User: How does a small helical protein grip a surface where exposed aromatic rings lie among acidic and basic side chains? It has to cover the rings without stranding the charges. The target is an Activator of Hsp90 ATPase homologue 1/2-like C-terminal domain-containing protein from Alphaproteobacteria.

Target sequence: MSDLQLKRVFPVSPEKLFAWVTTPDKLLKWWGPEGVHIPEHNLNLSRTGPWYSIMQNRDGQRFHVSGQVTHVDGPISVGFTWAWHDEVGTRGAESHVTFTIAATEDGAMLLIDHRDLDGSDTAARHEQGWTSTLRKLEAQLAELT

Starting minibinder: MDYEGLSPEEREKFERLRRLARELRRRSEELPEDTRRMIRKLEAAIDRAPGSPEALREAGRAALLLVFFGKEEDEEIRRILAEIFRELQRR

A model of the two together, with the target as the first chain:
């Protein structure tokens, strides 16, 4: 098993950052790597319970990920599980994501902690995916300053 | 494994997957080591997939990592990966 961590600082309050990483209408503006859109979902990280999204890339290929929101402690943290579905819809190996928010002098820091990934190659690819995804969040929040 | 117990369609699917995986491997020599390693894992899983649901799932996971998270600039490599991904999703 392998883990990844990413940190990014945003020029917004911890409460605003928490809303942007948990509420459906804000989450959908940045969820998924660059070039991906979300044709189907029930994304909501602001309450415990199931979530899923169908991510579709520019070539029209569809990727199904799902999980459970396991805790919500606003504006400090949210945790959820993560598993890709295979070609016949079977849910694959489960991993665990925690978003943690801490105040900084100039705004708020988001820590993404993604644990229990199936090997170092999987972790490296997911880190690349989160890095691309966070560029979208950075762009969204830059408009608000 | 021989294709024993597979329908003609299933045999054609795995033969096409193997051909695509070999072509992908051949074109991958200039790619980063982490990508080449994943392509080798994909090829090995495809080779074992007839008669092995576990190997088929391994192939699917490898293809997902290469396609969803891929940043390949080479159009032929992207095309081959997309074809492998589509073939794995058939049925």

Advisor: All structures and binding outcomes here come from computation, not measurement. Each trial edits the parent, meaning the best binder so far.

User: Binder Glu72, in a loop, grazes target Arg125. Briefly: E72S and predicted binding?

Advisor: Impairs it greatly. Ser72 has no lasting contact, binder Met38 leaves target Arg125, and binder Lys71 approaches the like-charged target Arg135. Losing an acid near these arginines may matter, though so faint a contact hardly explains the drop.

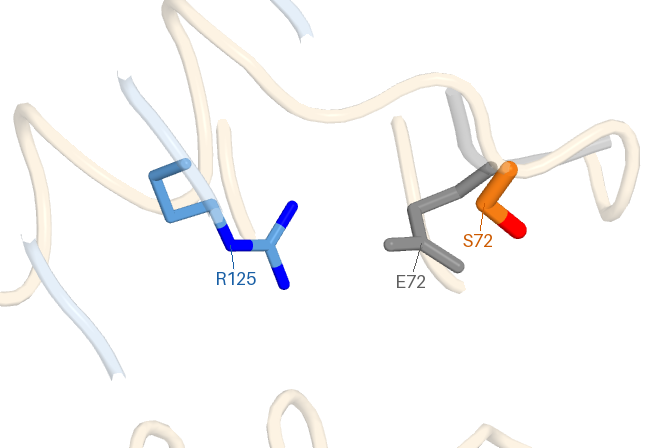
E72S beside target Arg125, with the old side chain gray, the new one orange and target residues blue. Only one of the repeated predictions is pictured each time, with dashes for its possible hydrogen bonds; the text goes by what most predictions agree on, which may be fewer bonds.

User: Arg78, in binder helix 4, forms a salt bridge with target Asp59. Is the R78P variant predicted to be a poorer binder than the parent?

Advisor: Yes, poorer. That bridge disappears, as does the one from binder Arg37 to target Asp121. Proline cannot replace the charge and may also strain the helix.

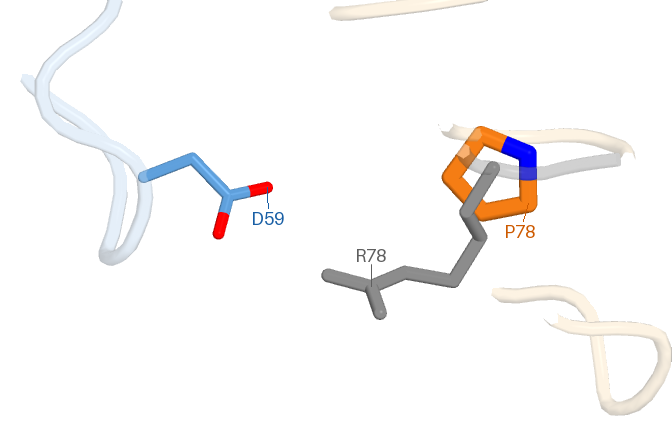
R78P beside target Asp59.

User: Binder Leu66, in helix 3, and Glu72 both brush target Arg125. Is predicted binding lower or higher after L66Y/E72W?

Advisor: Much lower, with no reliable placement of the binder. The large rings may not fit, or losing Glu72 may again be costly.

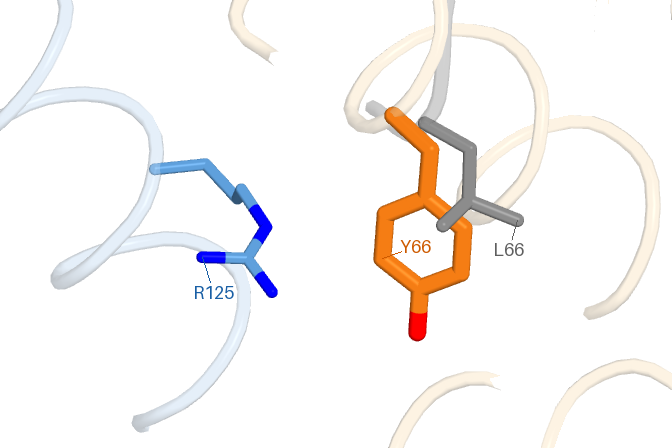
L66Y beside target Arg125.

User: Thr35, in binder helix 2, hydrogen-bonds to target Arg125. Is predicted binding better after T35G, or not?

Advisor: Not better; about unchanged, so Thr35 stays. Gly35 only skims Arg125, but binder Asp34 gains a salt bridge to it, which may compensate.

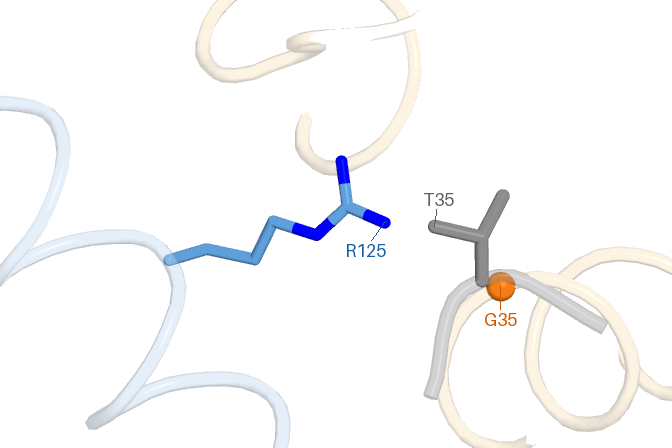
T35G beside target Arg125.

User: In binder helix 3, Leu65 rests against target Thr122 and Arg125, and Phe69 against target Trp84, Arg125, His126 and Gly129. Would the L65Y/F69S variant be expected to outcompete the parent?

Advisor: No, plausibly it would lose badly. The complex has no dependable arrangement. Serine probably leaves a hollow and tyrosine may crowd its neighbors, but their effects cannot be separated.

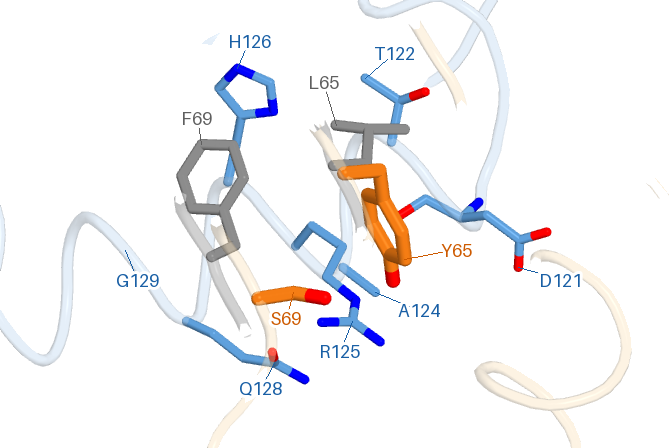
L65Y/F69S overlaid on the parent's pose, with target Asp121, Thr122, Arg125 and His126.

User: Arg86, in binder helix 4, lightly contacts target Gln61. Say whether R86K hurts or helps predicted binding.

Advisor: Neither, and the parent stands. Lys86 makes no consistent contact, but it keeps the charge, and the old contact probably contributed little.

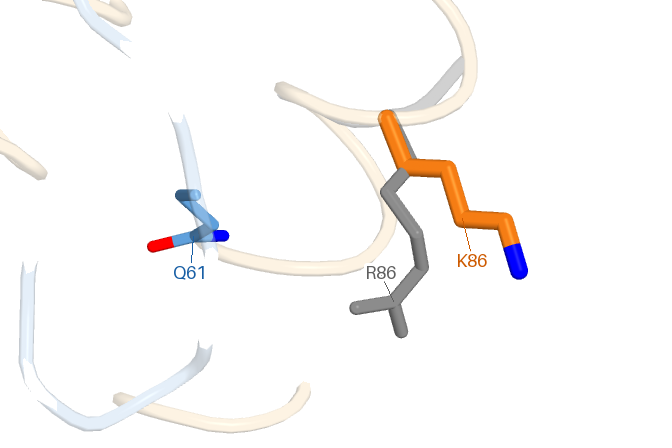
R86K beside target Gln61.

User: In the same helix, Phe85 lies against target Gln61 and Phe63, and Gln89 against target Glu87. Briefly: F85W/Q89A and predicted binding?

Advisor: Improves it, making this the new parent. Trp85 spans target Phe63 and Glu87, Ala89 still meets Glu87, and binder Leu88 joins them. A broader ring beside a smaller neighbor may let the helix settle against that loop, though the edits share the credit.

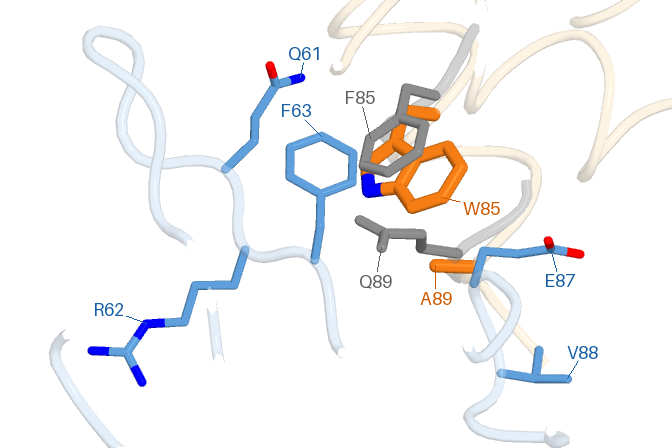
F85W/Q89A with target Gln61, Phe63 and Glu87.

User: Arg61, in binder helix 3, grazes target Asp118, and Arg78 pairs with target Asp59. Is R61V/R78Q predicted to be a poorer binder than the parent?

Advisor: Yes, far poorer. Neither replacement holds a contact, and binder Arg37 and Met38 lose target Asp121 and Arg125, respectively. Removing positive charge opposite both acidic spots is a likely cause.

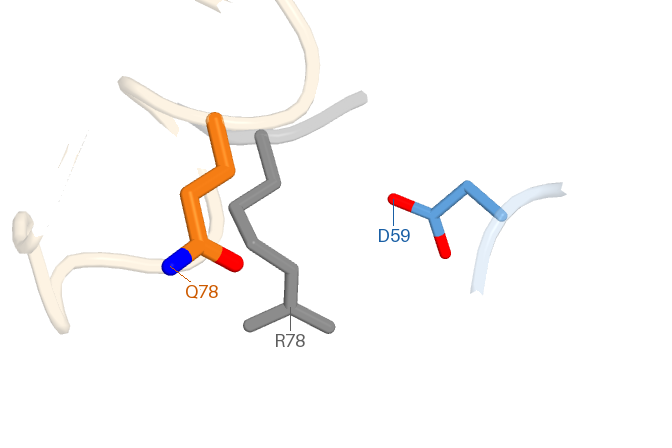
R78Q beside target Asp59.

User: Val67, in binder helix 3, leans on target Phe63. Is predicted binding lower or higher after V67Q/R78G, which also replaces the partner of target Asp59?

Advisor: Lower. Gln67 still reaches Phe63, while Gly78 hardly meets Asp59. The missing salt bridge may be enough, although glycine can also loosen a helix.

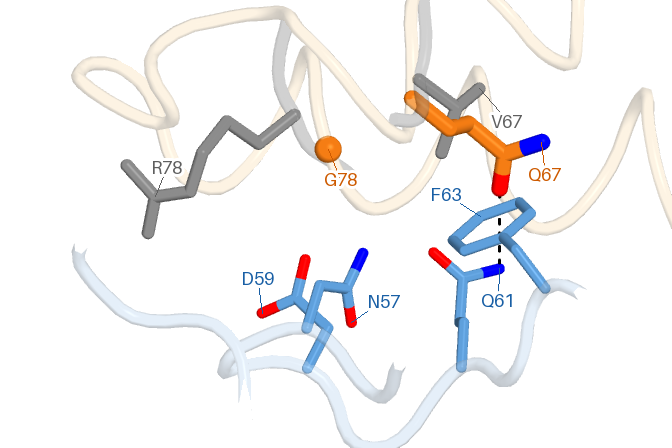
V67Q/R78G with target Asp59 and Phe63.

User: Binder Leu64, in helix 3, covers target Phe63 and Trp84, and Leu88 touches target Glu87. Is predicted binding better after L64R/L88Y, or not?

Advisor: Not. It's worse, even though Arg64 keeps both aromatic partners and Tyr88 hydrogen-bonds to Glu87. Binder Trp85 loses Glu87, and burying a charge against the rings may cost more than the new bond repays.

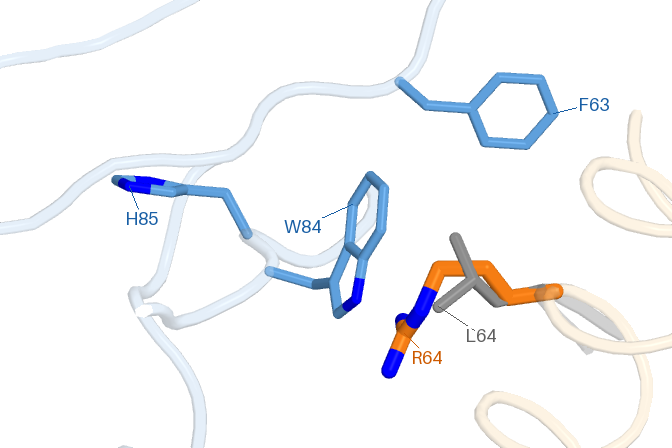
L64R with target Phe63, Trp84 and His85.

User: Lys71, in a binder loop, pairs with target Glu34 near target Arg135, and Trp85 spans target Phe63 and Glu87. Would K71S/W85H be expected to outcompete the parent?

Advisor: No, plausibly it would lose by a wide margin. Ser71 drops its contacts, and His85 hydrogen-bonds to Glu87 but leaves Phe63. Binder Arg37 and Leu88 also lose their partners. Reduced aromatic cover and the lost salt bridges could both contribute.

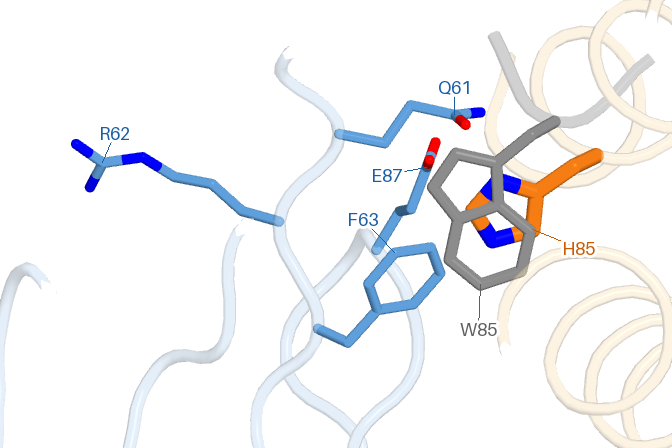
W85H with target Phe63 and Glu87.

User: Back to binder Val67, on target Phe63, and Arg78, on target Asp59. Say whether V67A/R78Q hurts or helps predicted binding.

Advisor: Hurts. Ala67 retains Phe63, but Gln78 only brushes Asp59, again suggesting that the charge matters. R61V/R78Q fared worse against the same parent, hinting that Arg61 is harder to spare than Val67.

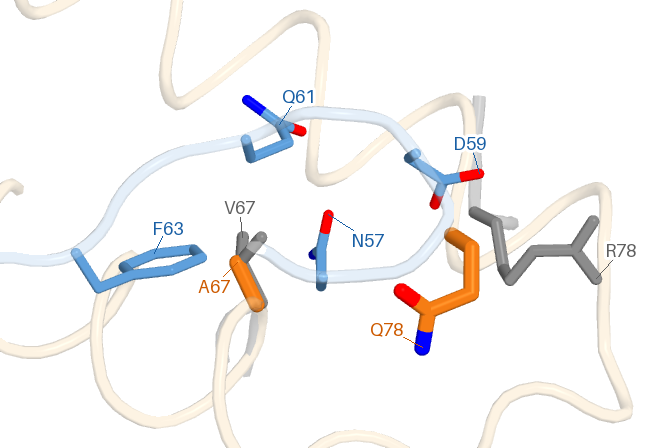
V67A/R78Q with target Asp59 and Phe63.

User: Binder Phe69 sits among target Trp84, Arg125, His126 and Gly129, with a backbone hydrogen bond to Arg125, and Ala89 meets target Glu87. Briefly: F69E/A89N and predicted binding?

Advisor: Impairs it severely, leaving the binder's position uncertain. Although an arginine is nearby, a carboxylate probably cannot stand in for a sheltered ring. Asn89 may contribute too.

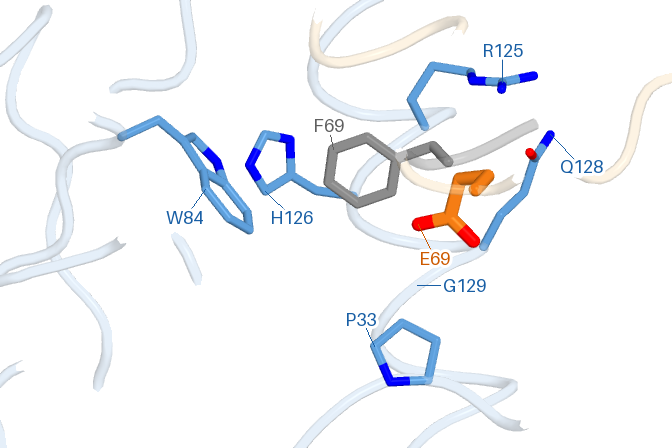
F69E with target Trp84, Arg125, His126 and Gly129.

User: Met38, in binder helix 2, lies along target Asp121 and Arg125, while Ala62, in helix 3, has no regular target contact. Is M38L/A62L predicted to be a poorer binder than the parent?

Advisor: No, it is a better binder and becomes the parent. Leu38 keeps both partners, and Leu62 remains off the target. Binder Leu65 gains target Asp121 and a backbone hydrogen bond to Arg125, while binder Arg61 bridges to target Asp118. The leucines may together improve how the binder's helices fit.

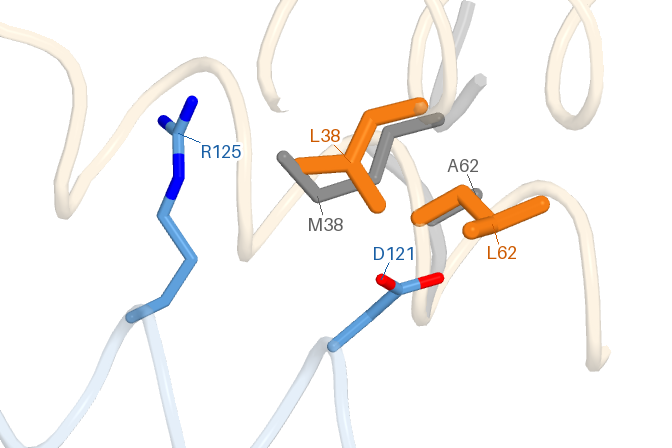
M38L/A62L with target Asp121 and Arg125.

User: Lys41, in binder helix 2, pairs with target Asp121, and Leu65 nestles against target Asp121, Thr122 and Arg125. Is predicted binding lower or higher after K41R/L65F?

Advisor: Far lower, and no trustworthy binding geometry emerges. Since K41R preserves the charge, crowding by the ring at 65 seems likelier, though neither edit appears alone.

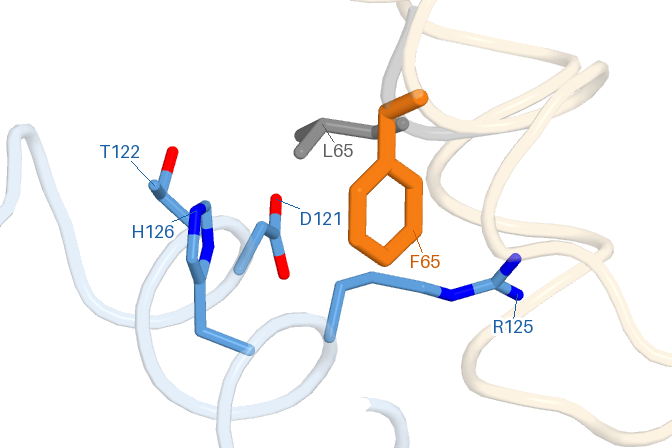
L65F overlaid on the parent's pose, with target Asp121, Thr122, Arg125 and His126.

User: Arg37, in binder helix 2, bridges to target Asp121, and Phe69 occupies its niche by target Trp84. Is predicted binding better after R37P/F69I, or not?

Advisor: Not. It's much worse. Pro37 scarcely reaches Asp121, and binder Leu65 loses it. Ile69 keeps target Trp84, Arg125 and His126 but misses Gly129. Isoleucine may underfill the niche, and proline may distort helix 2.

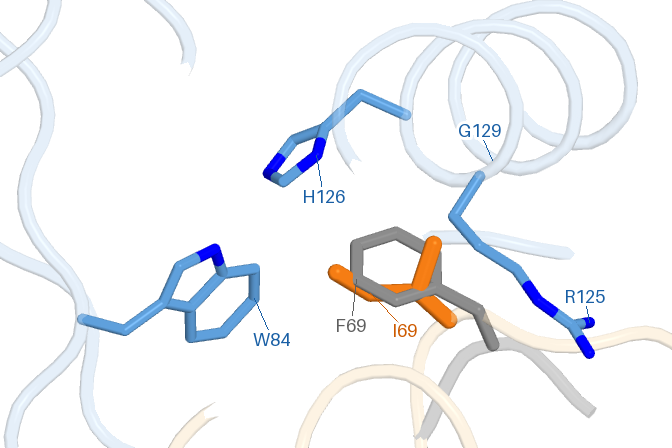
F69I with target Trp84, Arg125, His126 and Gly129.

User: Binder Phe68 contacts target Pro33, Val36, Met55, Phe63 and Trp84, next to Phe69 in its niche. Would F68Y/F69Q be expected to outcompete the parent?

Advisor: No, plausibly it would lose heavily; its docking is unresolved. Both edits put polar groups against largely nonpolar surfaces. Every variant lacking Phe69 fares badly, so Tyr68 cannot be judged separately.

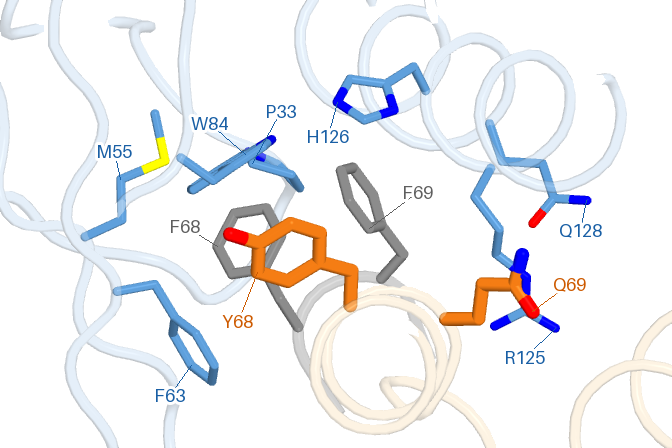
F68Y/F69Q overlaid on the parent's pose, with target Pro33, Met55, Phe63, Trp84 and Arg125.

User: Binder Arg37 still has its salt bridge to target Asp121. Say whether R37E hurts or helps predicted binding.

Advisor: Helps, and it is carried forward. Glu37 has no stable target contact. Binder Arg61 switches from target Asp118 to Asp121, and binder Glu73 pairs with target Arg58. Arg37 may have been competing with Arg61 for the same acid. Its dispensability also points toward proline or Ile69 as the trouble in R37P/F69I.

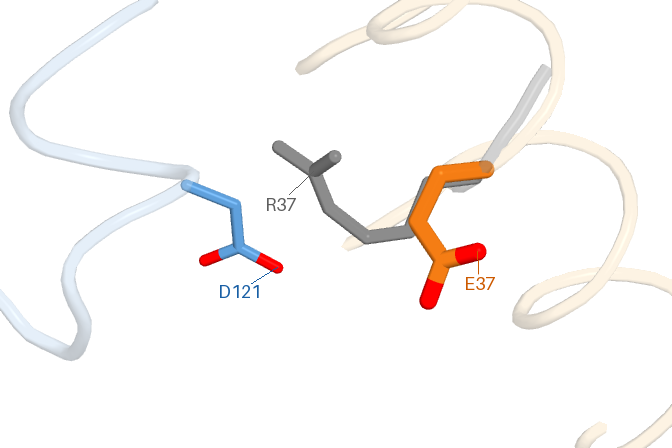
R37E beside target Asp121.

User: Arg26, in binder helix 1, is clear of the target, and Leu88 touches target Glu87. Briefly: R26E/L88V and predicted binding?

Advisor: Improves it, and both edits are kept. Neither new residue holds a target contact, but binder Arg61, Arg78 and Trp85 settle against target Asp118, Asp59 and Asp86, respectively. The effect looks indirect, and the contacts do not reveal which edit is responsible.

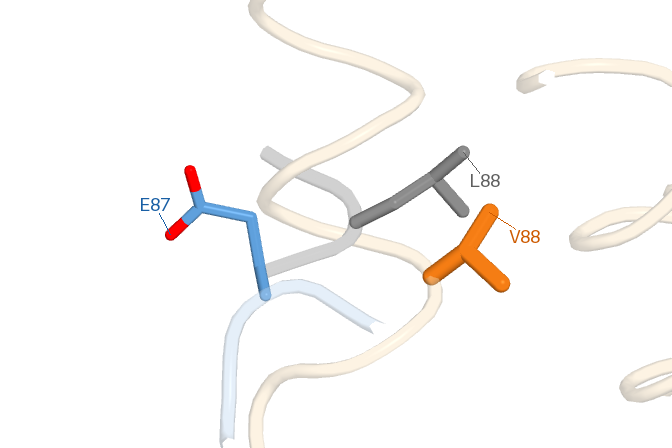
L88V beside target Glu87.

User: Which design is best overall, and what does this target want?

Advisor: The best carries R26E/R37E/M38L/A62L/F85W/L88V/Q89A. It is predicted to bind far better than the start, with a confidently modelled interface.

Final sequence: MDYEGLSPEEREKFERLRRLARELRERSEELPEDTRELIRKLEAAIDRAPGSPEALREAGRLALLLVFFGKEEDEEIRRILAEIWREVARR

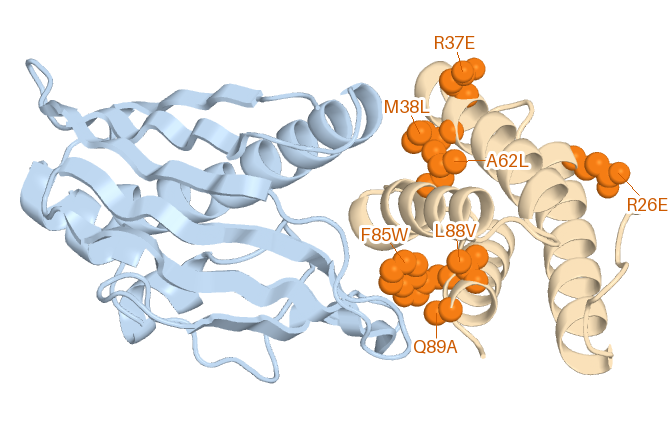
The whole final complex, with the target pale blue, the binder pale orange and side chains that differ from the start as orange spheres.

The predictions favor a nonpolar center on binder helix 3. Leu64, Val67 and Phe68 cover the patch around target Phe63 and Trp84, Leu65 fits against target Thr122 and Arg125, and Phe69 fills the niche by target His126 and Gly129. On binder helix 4, they favor a broad ring at 85 with small neighbors at 88 and 89.

Around that center, they favor binder Arg78 opposite target Asp59, binder Arg61 and Lys41 opposite target Asp121, and acids at binder 37 and 72. Leucines at binder 38 and 62 appear helpful as a pair.

They disfavor replacing binder Phe69 or Arg78, putting rings at 65, burying charge at 64 and placing proline in these helices, although much of that evidence comes from paired edits.